# Single-residue changes in a nanobody designed against a helix-turn-helix regulator

The target was a helix-turn-helix transcriptional regulator from Paenibacillaceae.

Target sequence: MLGHVLIPENIGSTGSPDALTHAEREVLQLLAKEKTNKEIALELAISQRTVEYHLASINQKLGVKTRIGAIVKGFELGLLF

Starting nanobody (VHH), numbered sequentially: QVQLQESGGGLVQAGGSLRLSCAASGNTSSISIMGWYRQAPGKEREFVAAILRSGITNYADSVKGRFTISRDNAKNTVYLQMNSLKPEDTAVYYCASGARRYWGQGTQVTVSS

Predicted structure:
């Protein structure tokens, strides 16, 4: 998704700076499957450093401090699929 | 391709207990997180509790200390033990897997005073 524009892909709010990007949602999905940063990096073909960057952004946007917090908050908010 | 079936709801007096079950079937190998939401009449569906395949749990503040979520990975079944029930717990309880991609049909819990 993202699919552009039709269904606001950044919902949690339309136009909100706190909405997760597509990359962040992909990382969050793999995190919810309890993948390590290394496994996420491998699956998405990105560096482990980039995974860490996305996780920090997810934590900030979701208002959480831990990877478990991010997983549960994502489930609570309906962001996981 | 995942089906969720809730059971265990009913009518109970305040202070009582109920145990809900949610059996997952179909292509369950991809299920990592399962949980419960509830929806009271005229209200939005709200988070109740979640559990990871590893057994890590989280609860909404309103149910902490009263509800316990657990899972049996071999049976692909999640349970919600609800103790010290209050009238405000009255709702349809939905089992969910993933980002609400898979939902059960719901089971009614009614707590009378």
């Amino acid at each position: 998704m993202l699919g552009h524009v039709l269904i606001p892909e950044n919902i949690g709010s339309t136009g909100s700076p706190d909405a997760l990007t597509h990359a962040e949602r992909e990382v969050l999905q793999l995190l919810a499957k309890e993948k390590t940063n290394k496994e996420i990096a491998l699956e998405l073909a990105i560096s482990q450093r980039t995974v860490e960057y996305h996780l920090a952004s997810i934590n900030q946007k979701l208002g959480v401090k831990t990877r478990i917090g991010a997983i549960v908050k994502g489930f609570e908010l309906g962001l996981l699929f | 391709q995942v089906q969720l079936q809730e059971s265990g709801g009913g009518l109970v007096q305040a202070g009582g207990s109920l145990r809900l079950s949610c059996a997952a079937s179909g292509n369950t190998s991809s299920i990592s997180i399962m949980g419960w939401y509830r929806q009271a009449p005229g209200k939005e569906r709200e988070f109740v509790a979640a559990i990871l395949r590893s057994g890590i749990t989280n609860y909404a503040d309103s149910v902490k200390g009263r509800f316990t979520i657990s899972r049996d990975n071999a049976k692909n079944t999640v349970y919600l033990q609800m103790n010290s029930l209050k009238p405000e717990d009255t709702a349809v309880y939905y089992c969910a897997s993933g980002a609400r991609r898979y939902w059960g049909q719901g089971t009614q819990v009614t707590v009378s005073s």

All structures and binding effects described here were predicted by computation rather than measured.

## Round 1: Ala99Pro

Predicted affinity after Ala99Pro stood above that of the starting design, and the variant became the incumbent. Ala99, in CDR3, had only grazed target Phe81, whereas proline rested against target Ala32 and Leu80. Its ring may have helped by adding nonpolar surface and stiffening the loop.

The binder also shifted. Its Tyr37 traded a hydrogen bond to the backbone of target Phe75 for one to Glu76, and its Arg53 backbone bonded to target Glu34. Binder Ile33 and Phe47 left target Phe75, and Phe47 met target Val72.

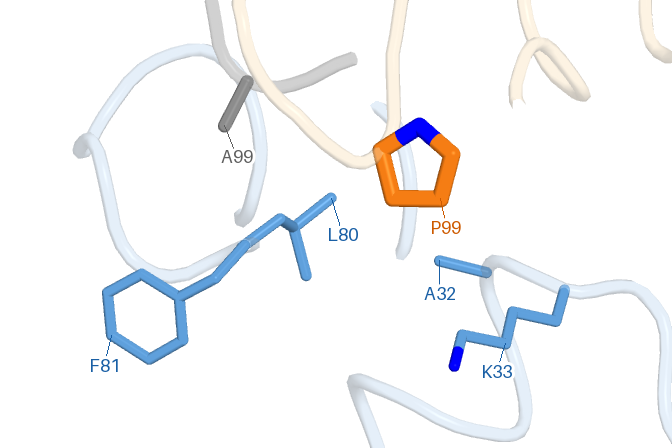
Ala99Pro with target Ala32, Lys33, Leu80 and Phe81, showing the old side chain in gray, the new one in orange and target residues in blue. Only one of the repeated predictions is pictured each time, with dashes for its possible hydrogen bonds; the text goes by what most predictions agree on, which may be fewer bonds.

## Round 2: Ser97Asp

The modeled interaction of the Ser97Asp variant was weaker than the incumbent's, and the change was dropped. Both serine and aspartate at this CDR3 position made only marginal contact with target Phe75, but the pose moved. Binder Ile33, Tyr37 and Phe47 recovered their original contacts with target Phe75 and gave up packing on Ile71, the bond to Glu76 and packing on Val72, respectively. The cost may therefore have been indirect, through a partial reversal of the previous rearrangement.

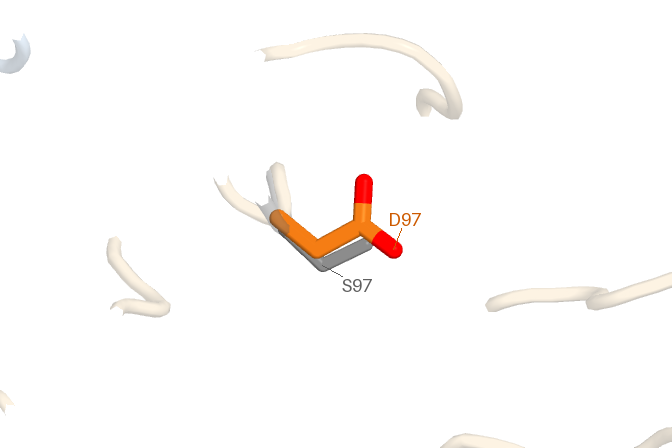
Ser97Asp, with no target residue near enough to be drawn.

## Round 3: Arg101Gln

Arg101Gln registered a rise in predicted affinity and joined Ala99Pro in the incumbent. In CDR3, Arg101 had hydrogen-bonded to the target backbone at Phe75 and Glu76 while lying against Phe75. Glutamine kept both interactions with Phe75 but not the bond to Glu76, and binder Ser32 lost a hydrogen bond to target Glu34. These losses did not explain the gain, although a neutral amide may have been less costly to shield from water than a charged group.

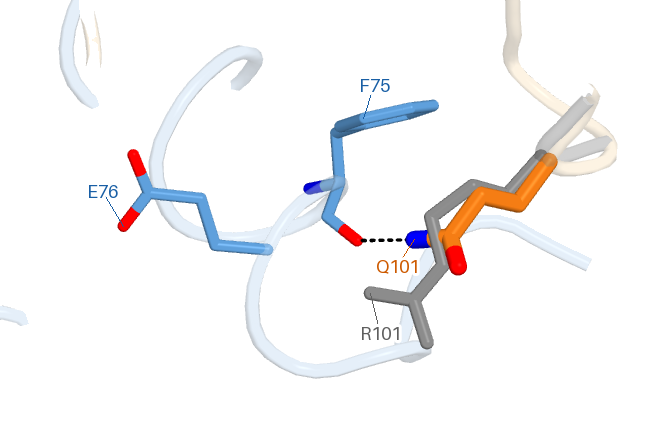
Arg101Gln with target Phe75 and Glu76.

## Round 4: Ile33Arg

Modeling suggested that, upon Ile33Arg, the binder lost much of its affinity, so the incumbent stood. Ile33, in CDR1, had been in contact with Ile71 on a target helix. The arginine variant could not be placed reliably, leaving its contacts unknown. A long, charged side chain was plausibly a poor partner for this nonpolar surface.

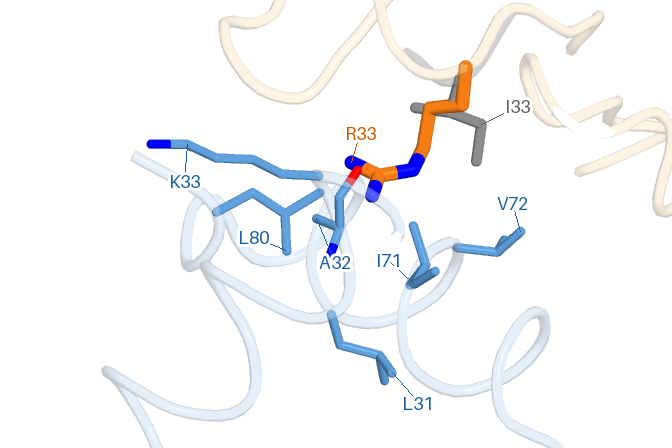
Ile33Arg overlaid on the earlier pose, with target residues including Ala32, Ile71, Val72 and Leu80.

## Round 5: Gln101Glu

Computed affinity after Gln101Glu fell far below that of the incumbent, and glutamine was retained. Glutamate lost both the backbone hydrogen bond and the packing at target Phe75, lying instead against target Phe81. In the shifted pose, binder Pro99 exchanged target Leu80 for Lys33. Unlike arginine and glutamine, a charged glutamate side chain cannot donate a hydrogen bond to a backbone carbonyl, which probably contributed. Repulsion from target Glu76 may have added to the penalty.

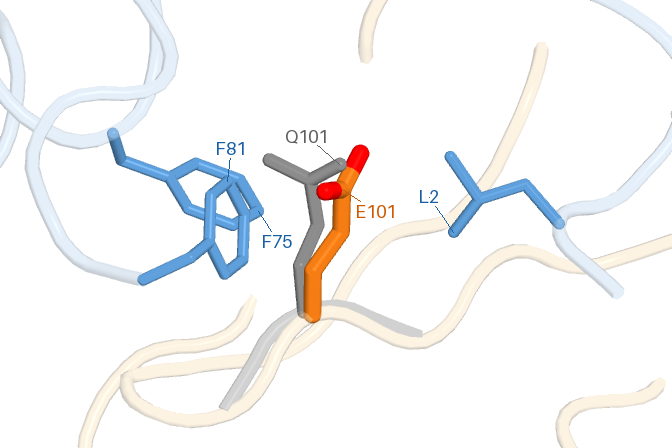
Gln101Glu with target Leu2, Phe75 and Phe81.

## Round 6: Ile33Met

The Ile33Met variant was predicted to interact far more weakly than the incumbent and was discarded. Methionine lay against target Phe75 instead of Ile71. Binder Tyr37 lost its hydrogen bond to target Glu76, while binder Ser32 gained contact with target Glu34. Since methionine is also nonpolar, the result suggested that this site depended on the compact, branched shape of isoleucine as well as its hydrophobicity.

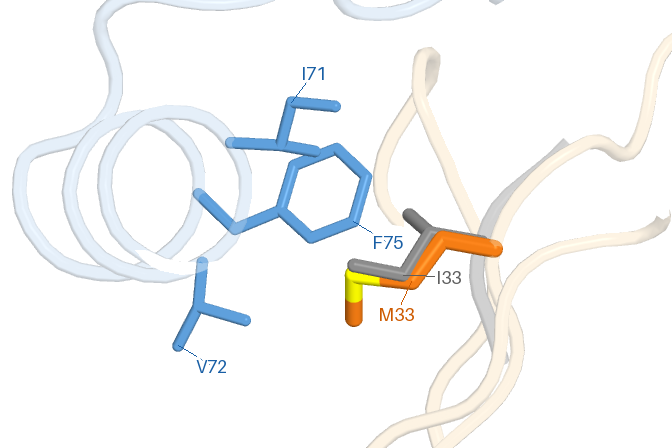
Ile33Met with target Ile71, Val72 and Phe75.

## Round 7: Thr57Leu

Thr57Leu registered a decline in predicted affinity and was not kept. This CDR2 residue only brushed target Ile68 as either threonine or leucine, so the extra nonpolar surface found no new partner. The hydrogen bond between binder Tyr37 and target Glu76 disappeared. That loss may have mattered, but the local contacts did not show how it arose.

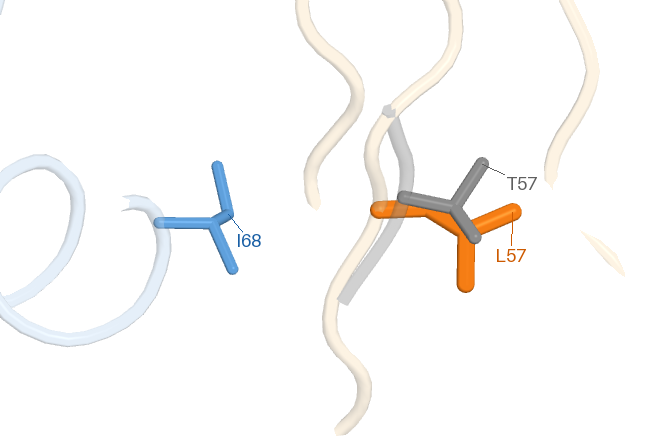
Thr57Leu with target Ile68.

## Round 8: Leu52Gln

Modeling indicated a large loss of affinity upon Leu52Gln, leaving the incumbent in place. Leu52, in CDR2, had nestled against target Ile68 and Ile71 and the loop residue Glu34. No dependable binding geometry emerged with glutamine. Its polar amide would presumably have shed water beside the two isoleucines without receiving hydrogen bonds from their side chains in return.

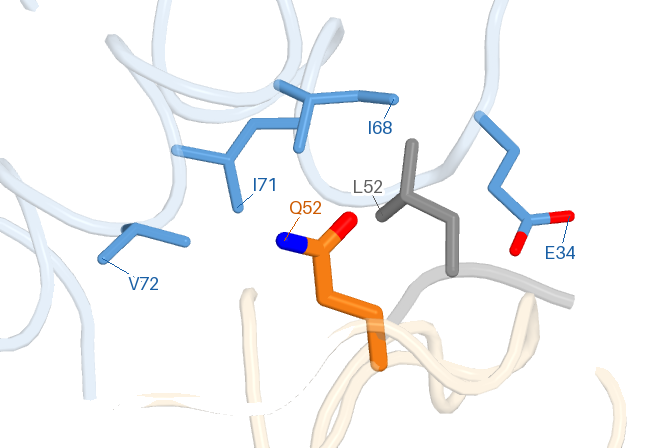
Leu52Gln with target Glu34, Ile68, Ile71 and Val72.

## Round 9: Ser32Phe

Expected affinity after Ser32Phe lay far below the incumbent's, and serine stayed. Binder Ser32, in CDR1, had formed a hydrogen bond to the backbone of target Ala32. Phenylalanine replaced this with packing against target Lys33, the pose shifted, and binder Tyr37 lost its bond to target Glu76. A small polar residue apparently suited this close approach to the target backbone better than a bulky ring.

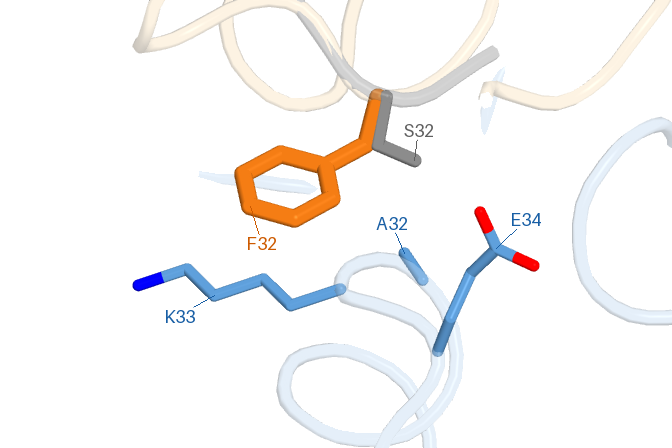
Ser32Phe with target Ala32, Lys33 and Glu34.

## Round 10: Ala96Val

The computed interaction of the Ala96Val variant lost strength against the incumbent, and the change was set aside. Alanine and valine at this CDR3 position both contacted target Phe75, and binder Ser32 regained its hydrogen bond to target Glu34. The contacts thus offered no explanation for the decline.

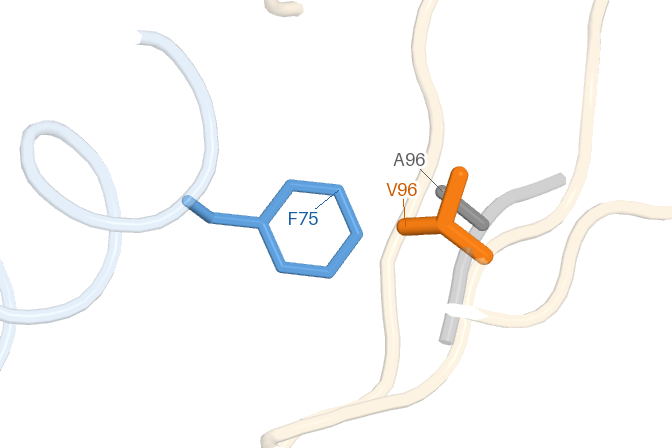
Ala96Val with target Phe75.

## Round 11: Leu52Asn

Leu52Asn registered a steep drop in predicted affinity and was rejected. The variant had no trustworthy pose to set beside the contacts of leucine with target Glu34, Ile68 and Ile71. Asparagine resembles leucine in size and branching but is polar. Together with the glutamine result, this pointed to a need for hydrophobicity at binder position 52.

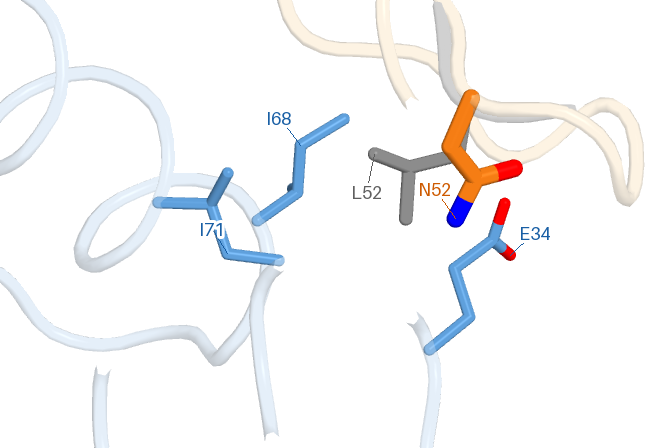
Leu52Asn overlaid on the earlier pose, with target Glu34, Ile68 and Ile71.

## Round 12: Gly98Ile

Modeling suggested that Gly98Ile cost the binder much of its affinity, and the incumbent was unchanged. Gly98, in CDR3, had scarcely reached target Phe75, and the placement of the isoleucine variant was uncertain. Glycine permits tight spacing and backbone angles that are unfavorable for a branched residue, so the change may have distorted or crowded the loop.

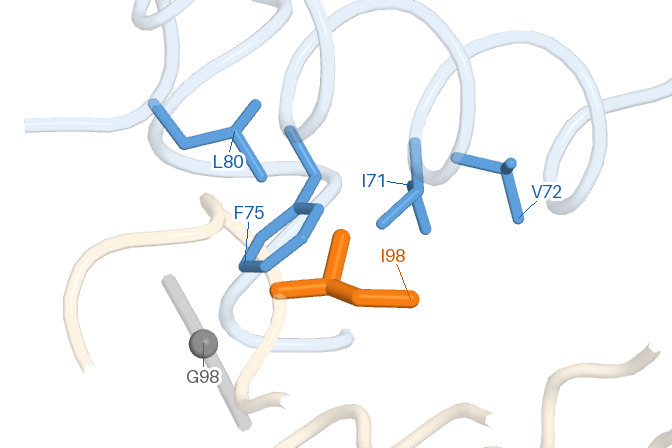
Gly98Ile overlaid on the earlier pose, with target Ile71, Val72, Phe75 and Leu80.

## Round 13: Arg100Trp

The predicted interaction of the Arg100Trp variant was much weaker than the incumbent's, so arginine remained. Arg100, in CDR3, had leaned against Phe81, the last residue of the target chain. Although tryptophan could in principle pair with that aromatic ring, no reliable complex was obtained. The rigid indole may have been harder to accommodate than a flexible side chain with a water-compatible tip.

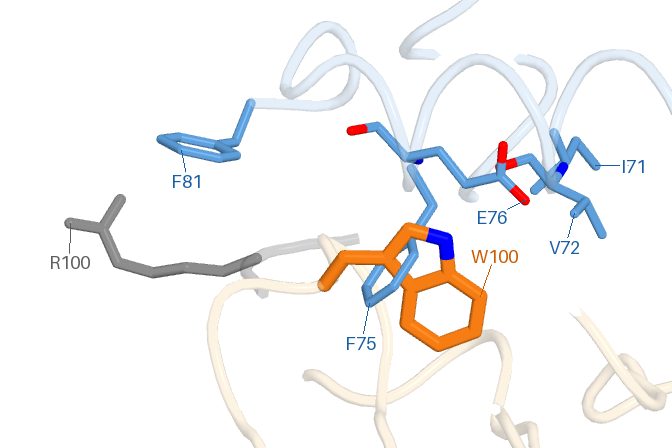
Arg100Trp overlaid on the earlier pose, with target residues including Phe75, Glu76 and Phe81.

## Round 14: Ser97Asp

Predicted affinity after Ser97Asp, now made in the Gln101 background, stood far below that of the incumbent, and the change was again dropped. Serine still lay at the fringe of target Phe75, but this time the aspartate variant could not be positioned with confidence. The two rounds suggested that a carboxylate was poorly tolerated in this part of CDR3, although no direct contact showed why.

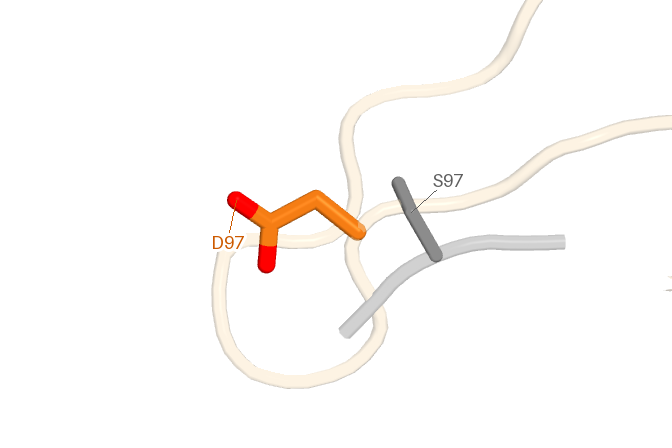
Ser97Asp, with no target residue within drawing distance.

## Round 15: Ala96Leu

Ala96Leu registered a large fall in computed affinity and was not carried forward. Leucine, like alanine, touched target Phe75, but the pose moved and the binder's framework residues Tyr37 and Trp103 both came away from that ring. Binder Pro99 also lost target Leu80. New packing of binder Ile33 against Phe75 and a bond from binder Ser32 to target Glu34 evidently did not compensate. Leucine seemed to reach Phe75 at the expense of its neighbors.

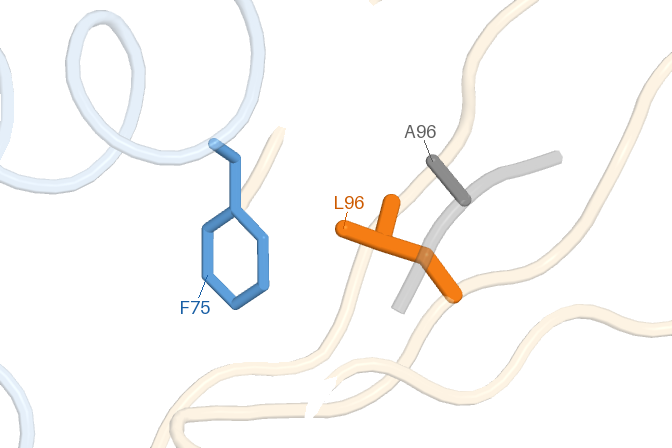
Ala96Leu with target Phe75.

## Round 16: Ala96Phe

Modeling suggested that, upon Ala96Phe, the binder gained affinity, and this variant became the incumbent. Phenylalanine kept the contact with target Phe75, and although the pose shifted, binder Tyr37 and Trp103 stayed on that ring. Binder Ser32 gained both a hydrogen bond and packing with target Glu34, while Tyr37 lost its packing against target Glu76 but kept the hydrogen bond.

The bond to Glu34 had also appeared with valine and leucine, so it was unlikely to explain the gain alone. More plausibly, a flat ring fitted this aromatic cluster in a way that branched aliphatic side chains did not.

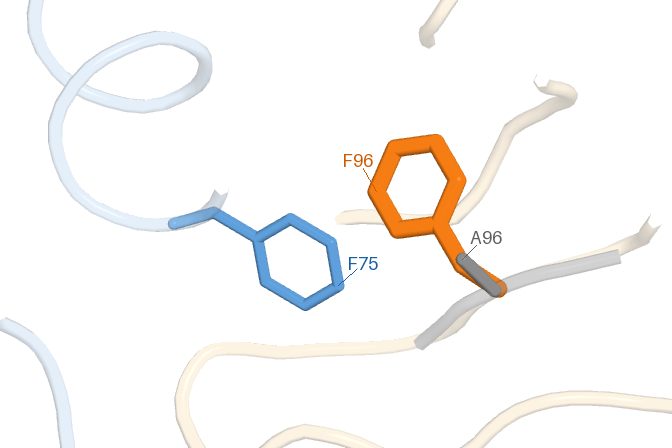
Ala96Phe with target Phe75.

## Round 17: Ile33Arg

Modeled affinity after Ile33Arg, repeated with Phe96 present, was far below that of the incumbent, and isoleucine was kept. Binder Ile33 had still rested on target Ile71, and arginine again yielded no credible pose. The apparent mismatch between a charged side chain and this nonpolar site thus held in both backgrounds.

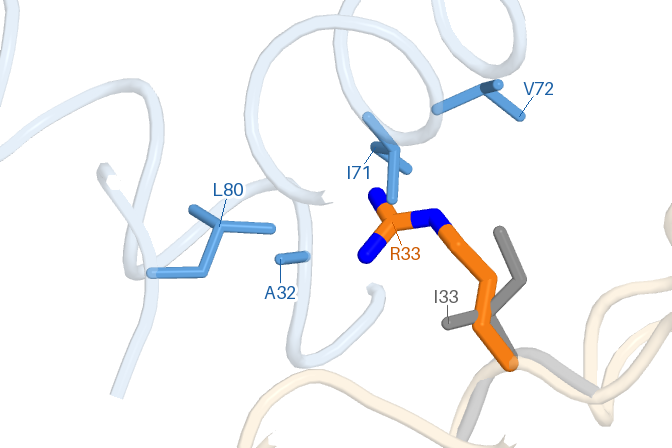
Ile33Arg overlaid on the earlier pose, with target Ala32, Ile71, Val72 and Leu80.

## Final design

The best design was Ala96Phe/Ala99Pro/Arg101Gln, with all three changes in CDR3. It was predicted to bind far better than the starting nanobody, and its interface was modeled with confidence.

Final sequence: QVQLQESGGGLVQAGGSLRLSCAASGNTSSISIMGWYRQAPGKEREFVAAILRSGITNYADSVKGRFTISRDNAKNTVYLQMNSLKPEDTAVYYCFSGPRQYWGQGTQVTVSS

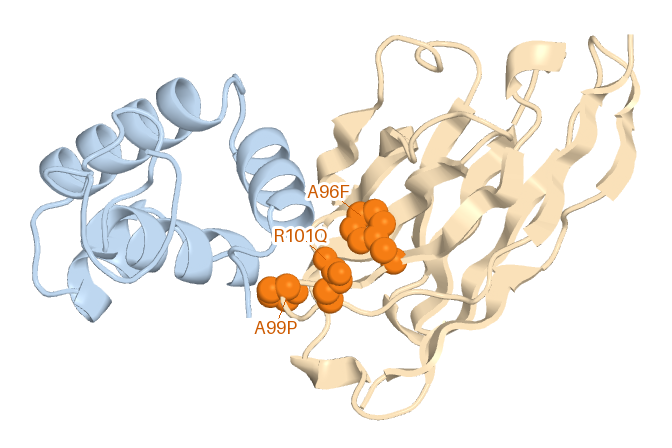
The whole final complex, with the target in pale blue, the binder in pale orange and the side chains that differ from the start as orange spheres.

## What the predictions favored

The predictions favored an aromatic cluster around target Phe75, formed by binder Tyr37, Phe96 and Trp103. Beside it, glutamine, a neutral hydrogen-bond donor, was preferred at binder position 101, and proline at 99 reached target Ala32 and Leu80. The adjoining helical surface of Ile68, Ile71 and Val72 was best served by keeping the branched hydrophobic binder residues Ile33 and Leu52. Binder Phe47, Ile56 and Asn58 also covered that surface, but like Tyr37 and Trp103 they were never varied.

Hydrogen bonds completed the modeled interface. Target Glu34 was held by binder Ser32, Ser54 and the Arg53 backbone, target Ala32 by Ser32, and target Glu76 by Tyr37.

The predictions disfavored arginine or methionine at binder position 33, polar amides at 52, valine or leucine at 96, and acidic residues at 97 and 101. They also argued against the bulky hydrophobic replacements tried for Ser32, Thr57, Gly98 and Arg100. Added nonpolar surface appeared to help only where its shape suited both the target and the neighboring binder residues.